Q: What is the target, and where does the binder sit?

A: It is the helix-turn-helix domain of transcription factor E from Methanococcus aeolicus. The binder, a nanobody, is modelled against a helical face and neighbouring strands rich in aromatic and basic side chains. Every structure and binding outcome here is computed, not measured.

Q: The target sequence is: NNPIIQQVLLEILGDDINGFNVLEALTELTEVTDDEISRQLDLKLNTVRKLLYKLYDARLVDYNREKDEETNWYSYTWRATFTKLP

The starting nanobody is: EVQLVESGGGLVQPGGSLRLSCAASGFTFSEYFMSWVRQAPGKGLEWVATISDESYFRDYVDSVQGRFTISRDNAKKSLYLQMNSLRAEDTAVYYCARIEEDGHIYHVDLAKRGQGTLVTVSS

In silico complex, binder last:
């Protein structure tokens, strides 16, 4: 319904339904890892990751970061920016 | 064979700006996430920022969020860090580094960093 949003979604999702499915999963869940999305949608992790980054650049998703102070390792959980608390 | 060469450091007053550059060679730059890390005098290495291979994802340590901007030019095999509103605590040697992925977890590959570039913020 919003032409700018539809243009962004077309640009992100121009080749397949996977981007829509990733965004839909995030609107139904609170916060998830790319690995959880990969398992839930039966998509390769790299495919999910690239979609998440494009959605993030378009401001449709956001993340929380956790850092392991002992190892320089970090992991990310993702959420849709349109999800509102009741 | 992997080479990363940092430049652009210098002495700057608090509130000032600097732009760091990193020239990469010896690997397919466009296929790797890249990172800036820094080491303040007498301190360990601190992760500063990460950028994904196509620049869609950028992330920063909280202390620099809103002041620093990581960017890349894959055609020039170059990584950049624009540093604005510099503070004394930003004084450090800055290194660019390649990121290796292990599932959903990311590693900064510190073994392949360059010599670094010194940024000194002093009044």

How should I read the comparisons?

A: Each mutant is made from and compared with the reference, the best design so far. Numbering is sequential along each chain rather than by an antibody scheme. Residues are the binder's unless marked as the target's.

Q: Is it true that Y56->W with Y106->E would leave binding unaffected?

A: Yes, predicted binding is essentially unaffected, and the reference stays. In CDR2, W56 keeps the tyrosine's packing on target Y53 and D57 but loses target K54. In CDR3, E106 rests on target Y74 and Y76, giving up hydrogen bonds to target R49, Y53 and Y74. The pose shifts, and the contacts do not explain why these losses cost so little.

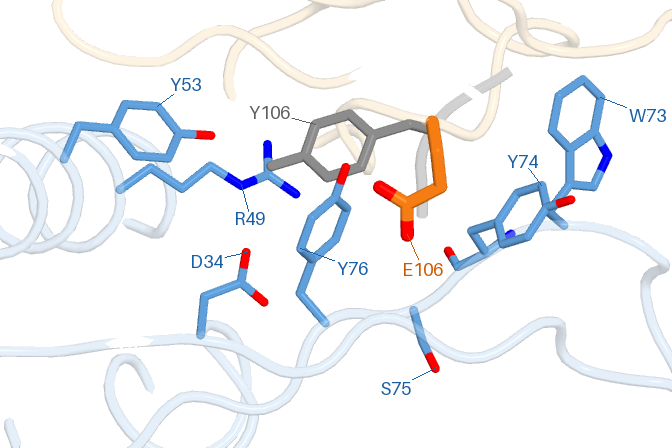
Y106->E is shown with the old side chain gray, the new one orange and target residues, including R49, Y53 and Y76, blue. The close-ups each come from a single predicted structure, whose polar contacts are dashed; some don't hold up in repeat predictions, and the text doesn't count them.

Q: Will F57->W with D59->M let the binder engage the target more strongly?

A: No, less strongly in the prediction, with no reliable placement. In CDR2, F57 lies among target Y53, Y56, Y63, Y76 and W78, while D59 hydrogen-bonds to target Y63 and Y76 and pairs with target R65. Methionine cannot replace that carboxylate, a plausible cause, though neither edit is isolated.

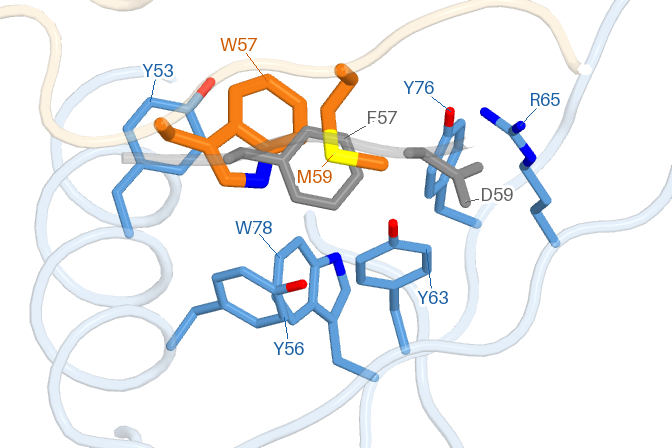
F57->W and D59->M are shown with target Y53, Y63, R65 and Y76.

Q: Comment on whether E31->D, H104->G and I105->F together favour or disfavour binding.

A: They are predicted to do neither and are not kept. Position 31 in CDR1 has no steady contact either way, and 104 in CDR3 only grazes the target. F105 adds target S75 to the packing on target W73, perhaps offsetting the loss of G103's backbone hydrogen bond to target R49.

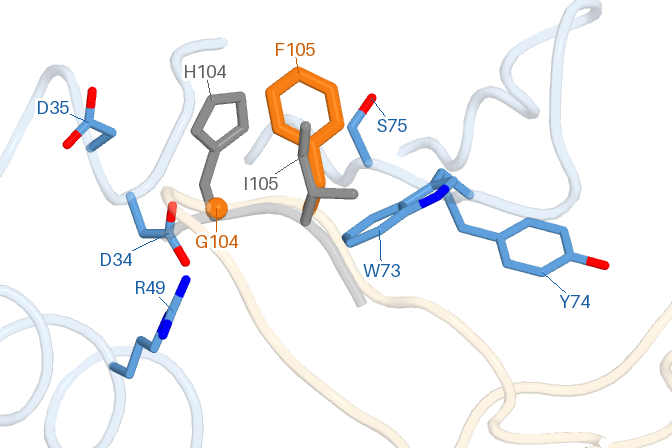
H104->G and I105->F are shown with target R49, W73 and S75.

Q: Would I99->V, E101->Y and H107->Y leave binding unaffected?

A: No, predicted binding drops. Within the reference's CDR3, I99 has no steady contact, E101 forms a salt bridge with target R49, and H107 leans on target W73. The mutant's pose is too uncertain to show which edit matters.

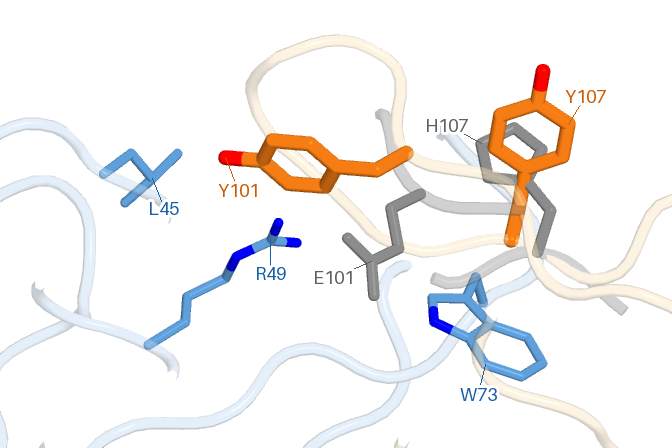
E101->Y and H107->Y are shown with target L45, R49 and W73.

Q: Will D59->Y with G103->Q make the binder engage more strongly?

A: No, it is expected to bind less strongly, and no dependable pose emerges. Tyrosine removes the charge that D59 offers target R65 and may crowd the nearby rings. Glutamine could also disturb CDR3, where G103's backbone bonds to target R49.

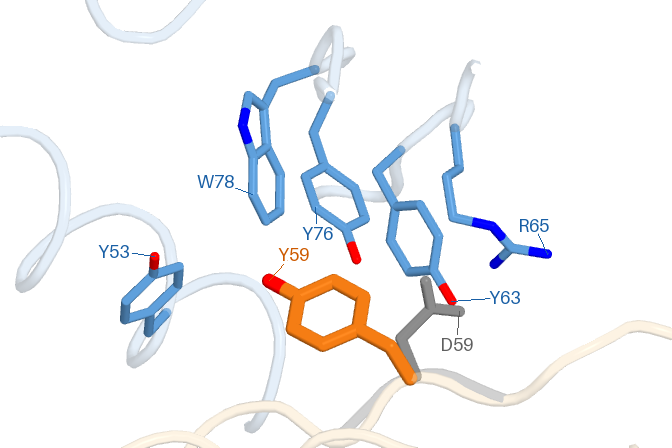
D59->Y is laid onto the reference pose beside target Y63, R65 and Y76.

Q: Do F57->L, H104->N and H107->Y favour or disfavour binding?

A: They favour predicted binding, and this mutant becomes the reference. Where H107 only leans on target W73, Y107 packs against target N72 and W73 and hydrogen-bonds to their backbone. L57 reaches fewer rings than phenylalanine, keeping target Y53 and Y56, and N104 stays peripheral. The pose shifts and E101 loses its salt bridge. Tyrosine's longer reach may help, but the credit belongs to the set.

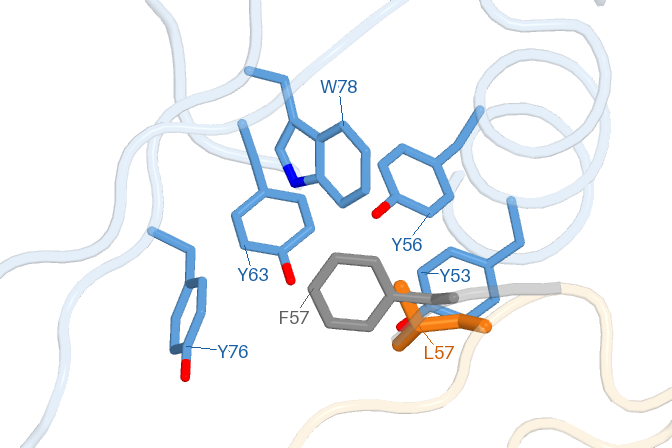
F57->L is shown with target Y53, Y56, Y63, Y76 and W78.

Q: Is it true that F33->W, L57->R and I105->V would leave binding unaffected?

A: No, computed binding drops sharply, leaving no trustworthy pose. In the reference, F33 in CDR1 lies against target N46, R49, K50 and Y53, L57 against target Y53 and Y56, and I105 against target R49. Tryptophan may be too bulky, and arginine brings positive charge to an already basic site.

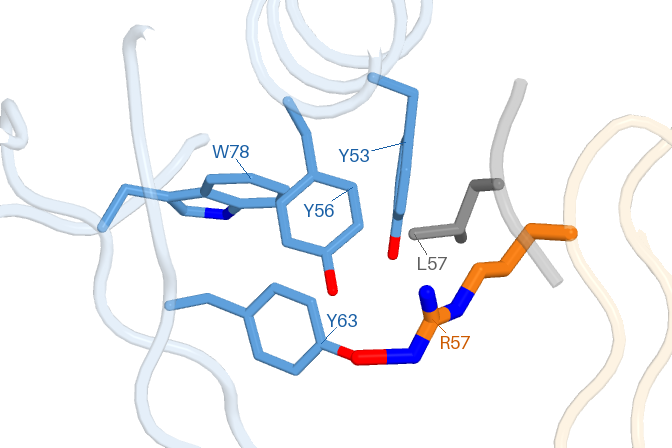
L57->R is shown with target Y53, Y56, Y63 and W78.

Q: Will D53->T with N104->I strengthen the engagement?

A: No, it is predicted to be far weaker, and the binder cannot be placed with confidence. Threonine cannot keep the salt bridge from D53 in CDR2 to target K50. N104 only brushes target R49 and W73, but a branched replacement could alter the loop's shape.

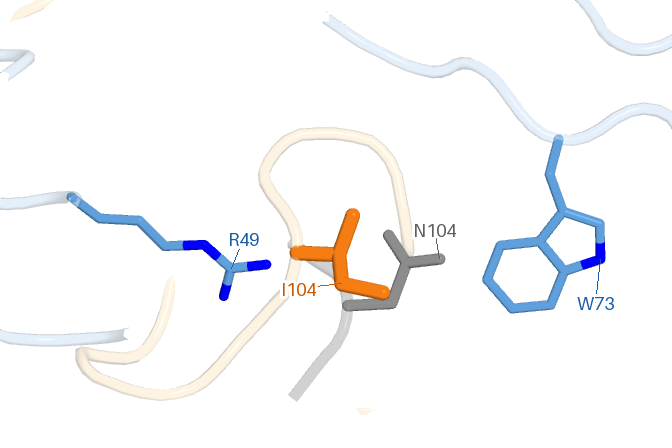
N104->I is shown with target R49 and W73.

Q: Comment on whether F33->D with E101->I favours or disfavours binding.

A: It favours binding in the model, giving a new reference. D33 trades broad packing for a hydrogen bond and contact with target Y53. I101 packs against target R49, whereas E101 only skims target N46. The pose shifts, and Y106 also hydrogen-bonds to target Y53. Aspartate plausibly suits the tyrosine hydroxyl, and isoleucine the arginine's hydrocarbon stem.

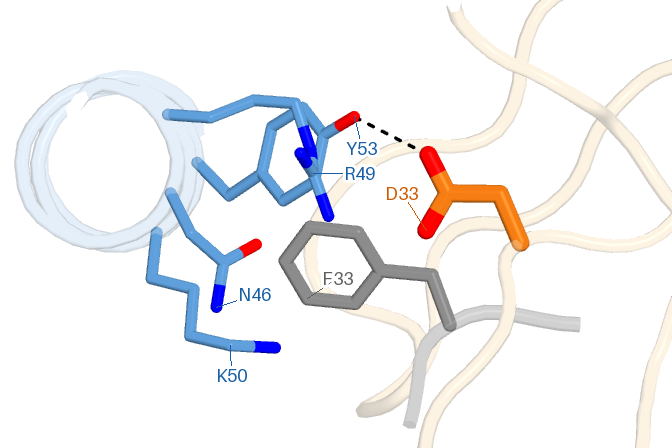
F33->D is shown with target N46, R49, K50 and Y53.

Q: Would L57->F with G103->F leave binding unaffected?

A: No, predicted binding rises, and both edits enter the reference. F57 adds target Y76 to leucine's contacts with target Y53, Y56, Y63 and W78, probably filling that aromatic patch better. G103 hardly reaches the target, while F103 bonds to target R49 through its backbone, so any benefit there may come from loop shape.

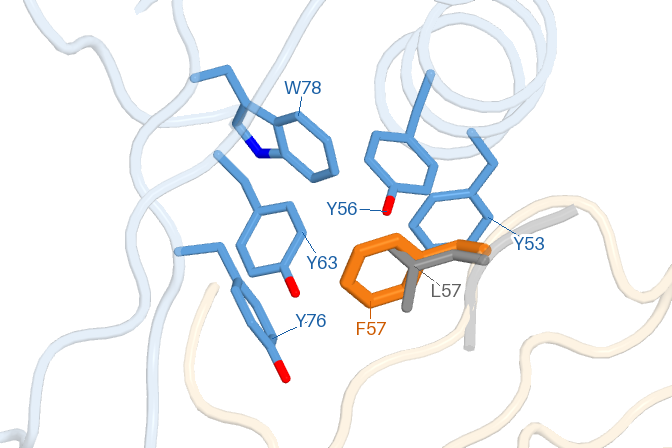
L57->F is shown with target Y53, Y56, Y63, Y76 and W78.

Q: Will Y56->W, F57->W and R58->T let the binder engage more strongly?

A: No, about as strongly by prediction, so the reference stands. The tryptophans meet the same partners as the smaller rings, and T58 makes a backbone hydrogen bond to target Y63, which R58 only brushes. Tolerance of W57 here casts suspicion on D59->M in their earlier pairing.

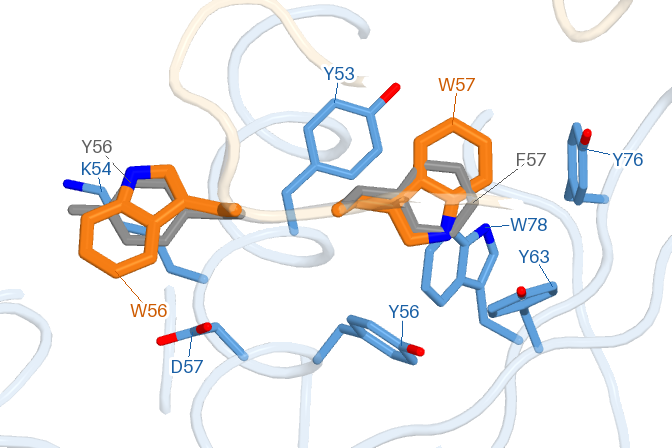
F57->W and Y56->W are shown with target Y53, K54, D57 and W78.

Q: Does Y56->A with D59->M favour or disfavour binding?

A: It strongly disfavours modelled binding, and the pose is unresolved. Alanine lacks the ring that covers target Y53, K54 and D57, and methionine lacks the carboxylate for target Y63, R65 and Y76. Each mutant replacing D59 fares worse, though always alongside another edit.

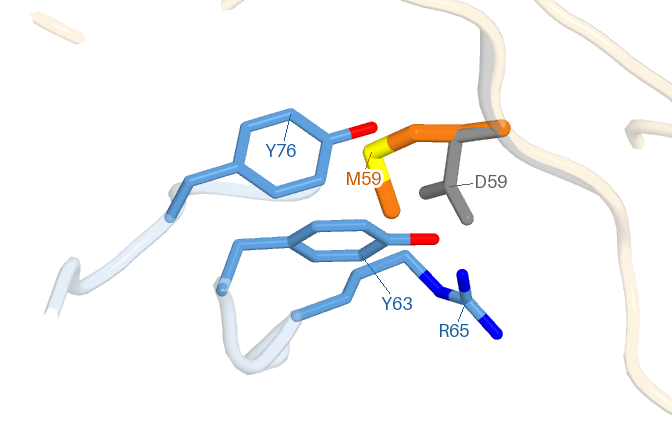
D59->M is laid onto the reference pose beside target Y63, R65 and Y76.

Q: Is it true that I101->E, N104->S and Y106->K would leave binding unaffected?

A: No, predicted binding falls steeply. K106 touches target W73 but loses tyrosine's hydrogen bond to target Y53, backbone pairing with target Y74 and packing on target Y76. E101 swaps packing on target R49 for a backbone bond to it, and S104 remains marginal. Lysine near a basic surface seems the likeliest cause.

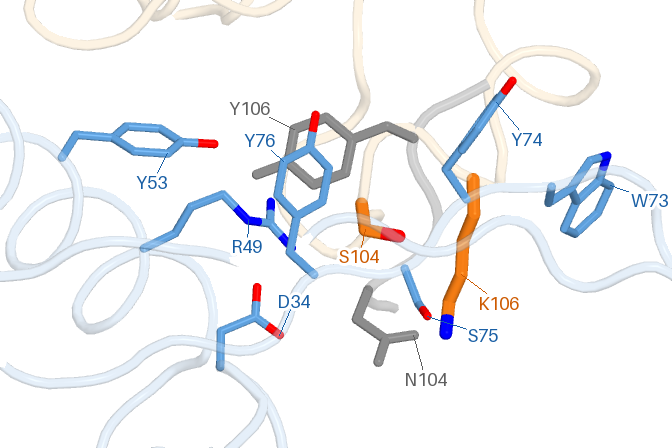
Y106->K and N104->S are shown with target R49, Y53, W73 and Y76.

Q: Will S52->T with R58->F make the binder engage more strongly?

A: No, far less strongly in the model. Locally CDR2 changes little: position 52 still meets target Y53, and 58 still grazes target Y56 and Y63. However, hydrogen bonds from D33 to target Y53 and from F103 to target R49 disappear. Threonine's extra methyl might nudge target Y53, but the contacts do not fully explain so large a drop.

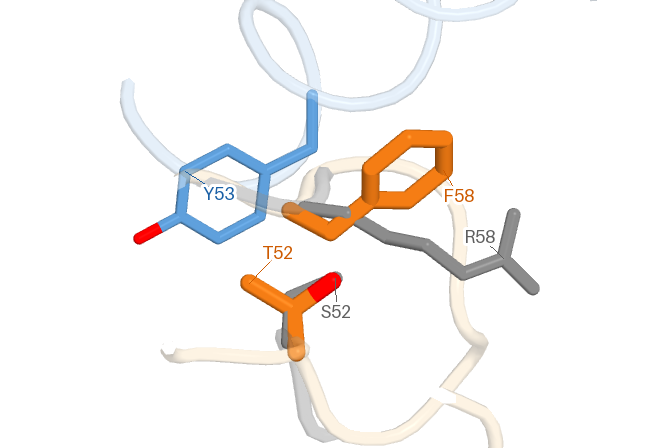
S52->T and R58->F are shown with target Y53.

Q: Comment on whether Y106->F with L110->W favours or disfavours binding.

A: It heavily disfavours predicted binding. F106 lies against target Y74 and Y76, but loses both the hydrogen bond to target Y53 and the backbone pairing. Further along CDR3, W110 loses leucine's contact with target W73, and I105 lets go of target D68 and W73. The missing hydroxyl, the added bulk or both may unseat the loop.

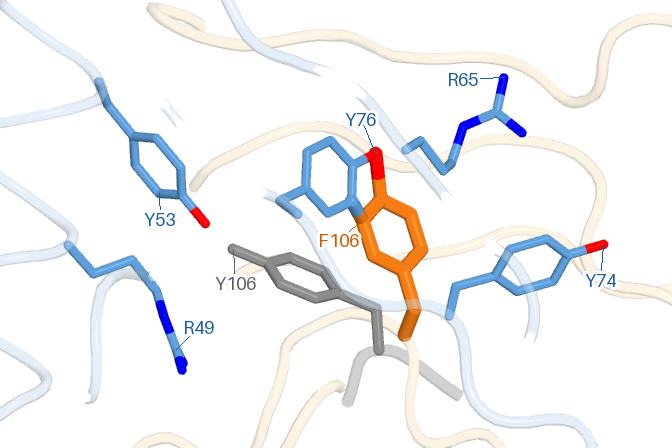
Y106->F is shown with target Y53, Y74 and Y76.

Q: Would I101->P with Y107->Q leave binding unaffected?

A: No, binding is expected to drop. Q107 still meets target W73, but P101 loses the packing on target R49. Y106's backbone pairing and D33's hydrogen bond also go, suggesting that proline's rigid backbone may reshape CDR3.

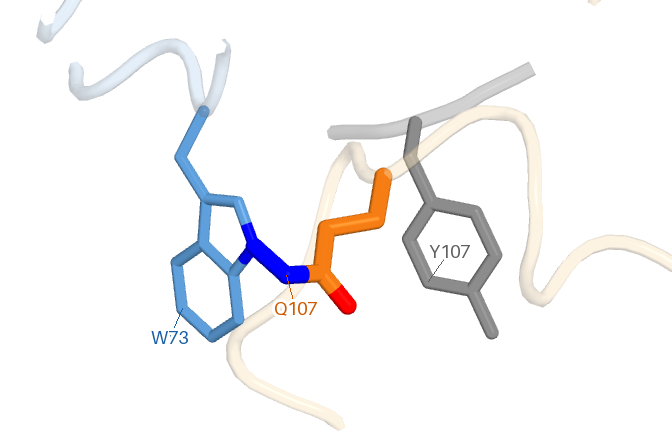
Y107->Q is shown with target W73.

Q: Will F103->G with I105->D strengthen the engagement?

A: No, the computed engagement is weaker. G103 keeps the backbone bond to target R49. D105 retains target W73 but loses target D68, and V108 slips off target W73. Repulsion between the aspartates is plausible, as is extra flexibility from glycine.

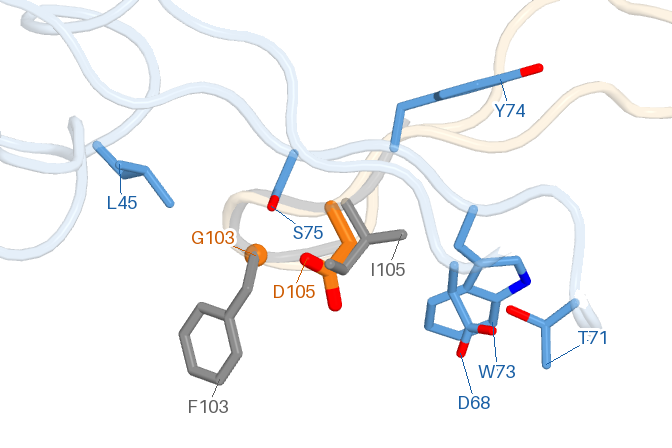
I105->D and F103->G are shown with target L45, D68 and W73.

Q: Does N104->D with Y107->S favour or disfavour binding?

A: It disfavours binding in the prediction. Position 104 remains at the fringe, while serine, probably too short, loses tyrosine's contact with target W73. The pose shifts, costing F57 its packing and D59 its hydrogen bond with target Y76.

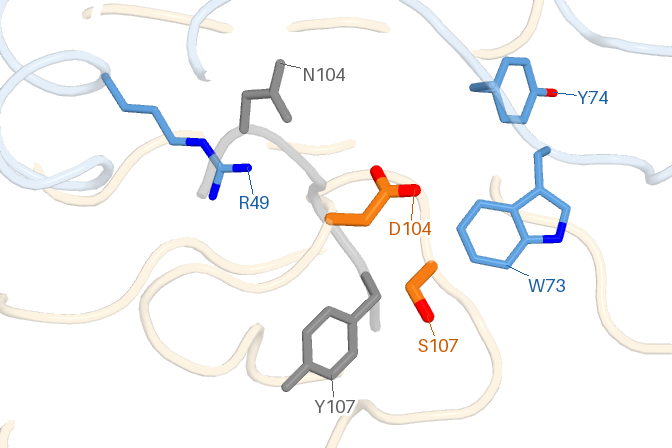
N104->D and Y107->S are shown with target R49, W73 and Y74, the old binder laid onto the new pose.

Q: Is it true that I101->E with F103->S would leave binding unaffected?

A: Yes, predicted binding is essentially unaffected, so the reference stays. E101 only skims target R49, S103 preserves the backbone bond to it, and V37 and W47 gain contact with target W73. Neither I101 nor F103 therefore looks indispensable.

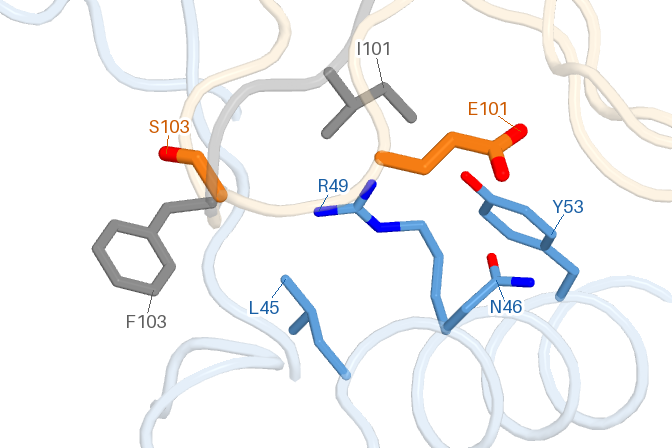
I101->E and F103->S are shown with target L45, N46, R49 and Y53.

Q: Which design is best overall?

A: The reference established by L57->F with G103->F, which is predicted to bind far better than the start. Its net edits are F33->D, E101->I, G103->F, H104->N and H107->Y, with position 57 back at phenylalanine.

Its sequence is: EVQLVESGGGLVQPGGSLRLSCAASGFTFSEYDMSWVRQAPGKGLEWVATISDESYFRDYVDSVQGRFTISRDNAKKSLYLQMNSLRAEDTAVYYCARIEIDFNIYYVDLAKRGQGTLVTVSS

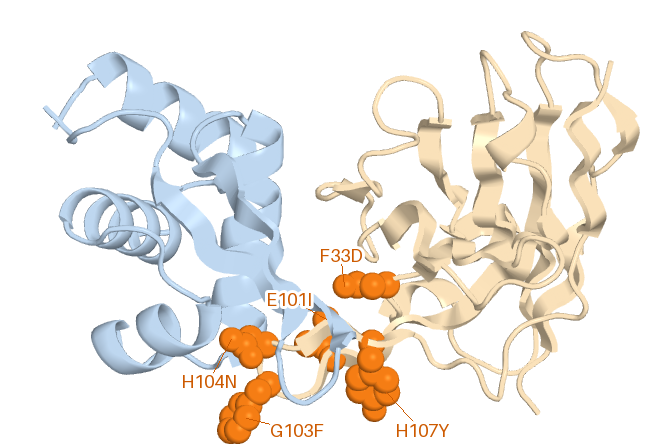
The whole complex shows the target in pale blue, the binder in pale orange and side chains differing from the start as orange spheres.

Q: What does this target want from a binder?

A: With the caution that edits come in groups, the predictions favour aromatic packing bordered by acids. In CDR2, that means rings at 56 and 57, a small serine at 52, D53 facing target K50, and D59 joining target Y63, R65 and Y76. Framework W47, Y60 and D62 also hold target R65, while D33 and Y106 hydrogen-bond to target Y53.

In CDR3, they favour tyrosine at 106 and hydrophobic or aromatic side chains at 105, 107, 108 and 110 around target W73. Positions 101 and 103, near target R49, are more permissive.

They argue against combinations that remove the acids at 53 or 59, shrink 56 or 107 to small side chains, put positive charge at 57 or 106, or introduce proline at 101 or aspartate at 105. S52->T with R58->F and Y106->F with L110->W are also best avoided, however conservative parts of them look.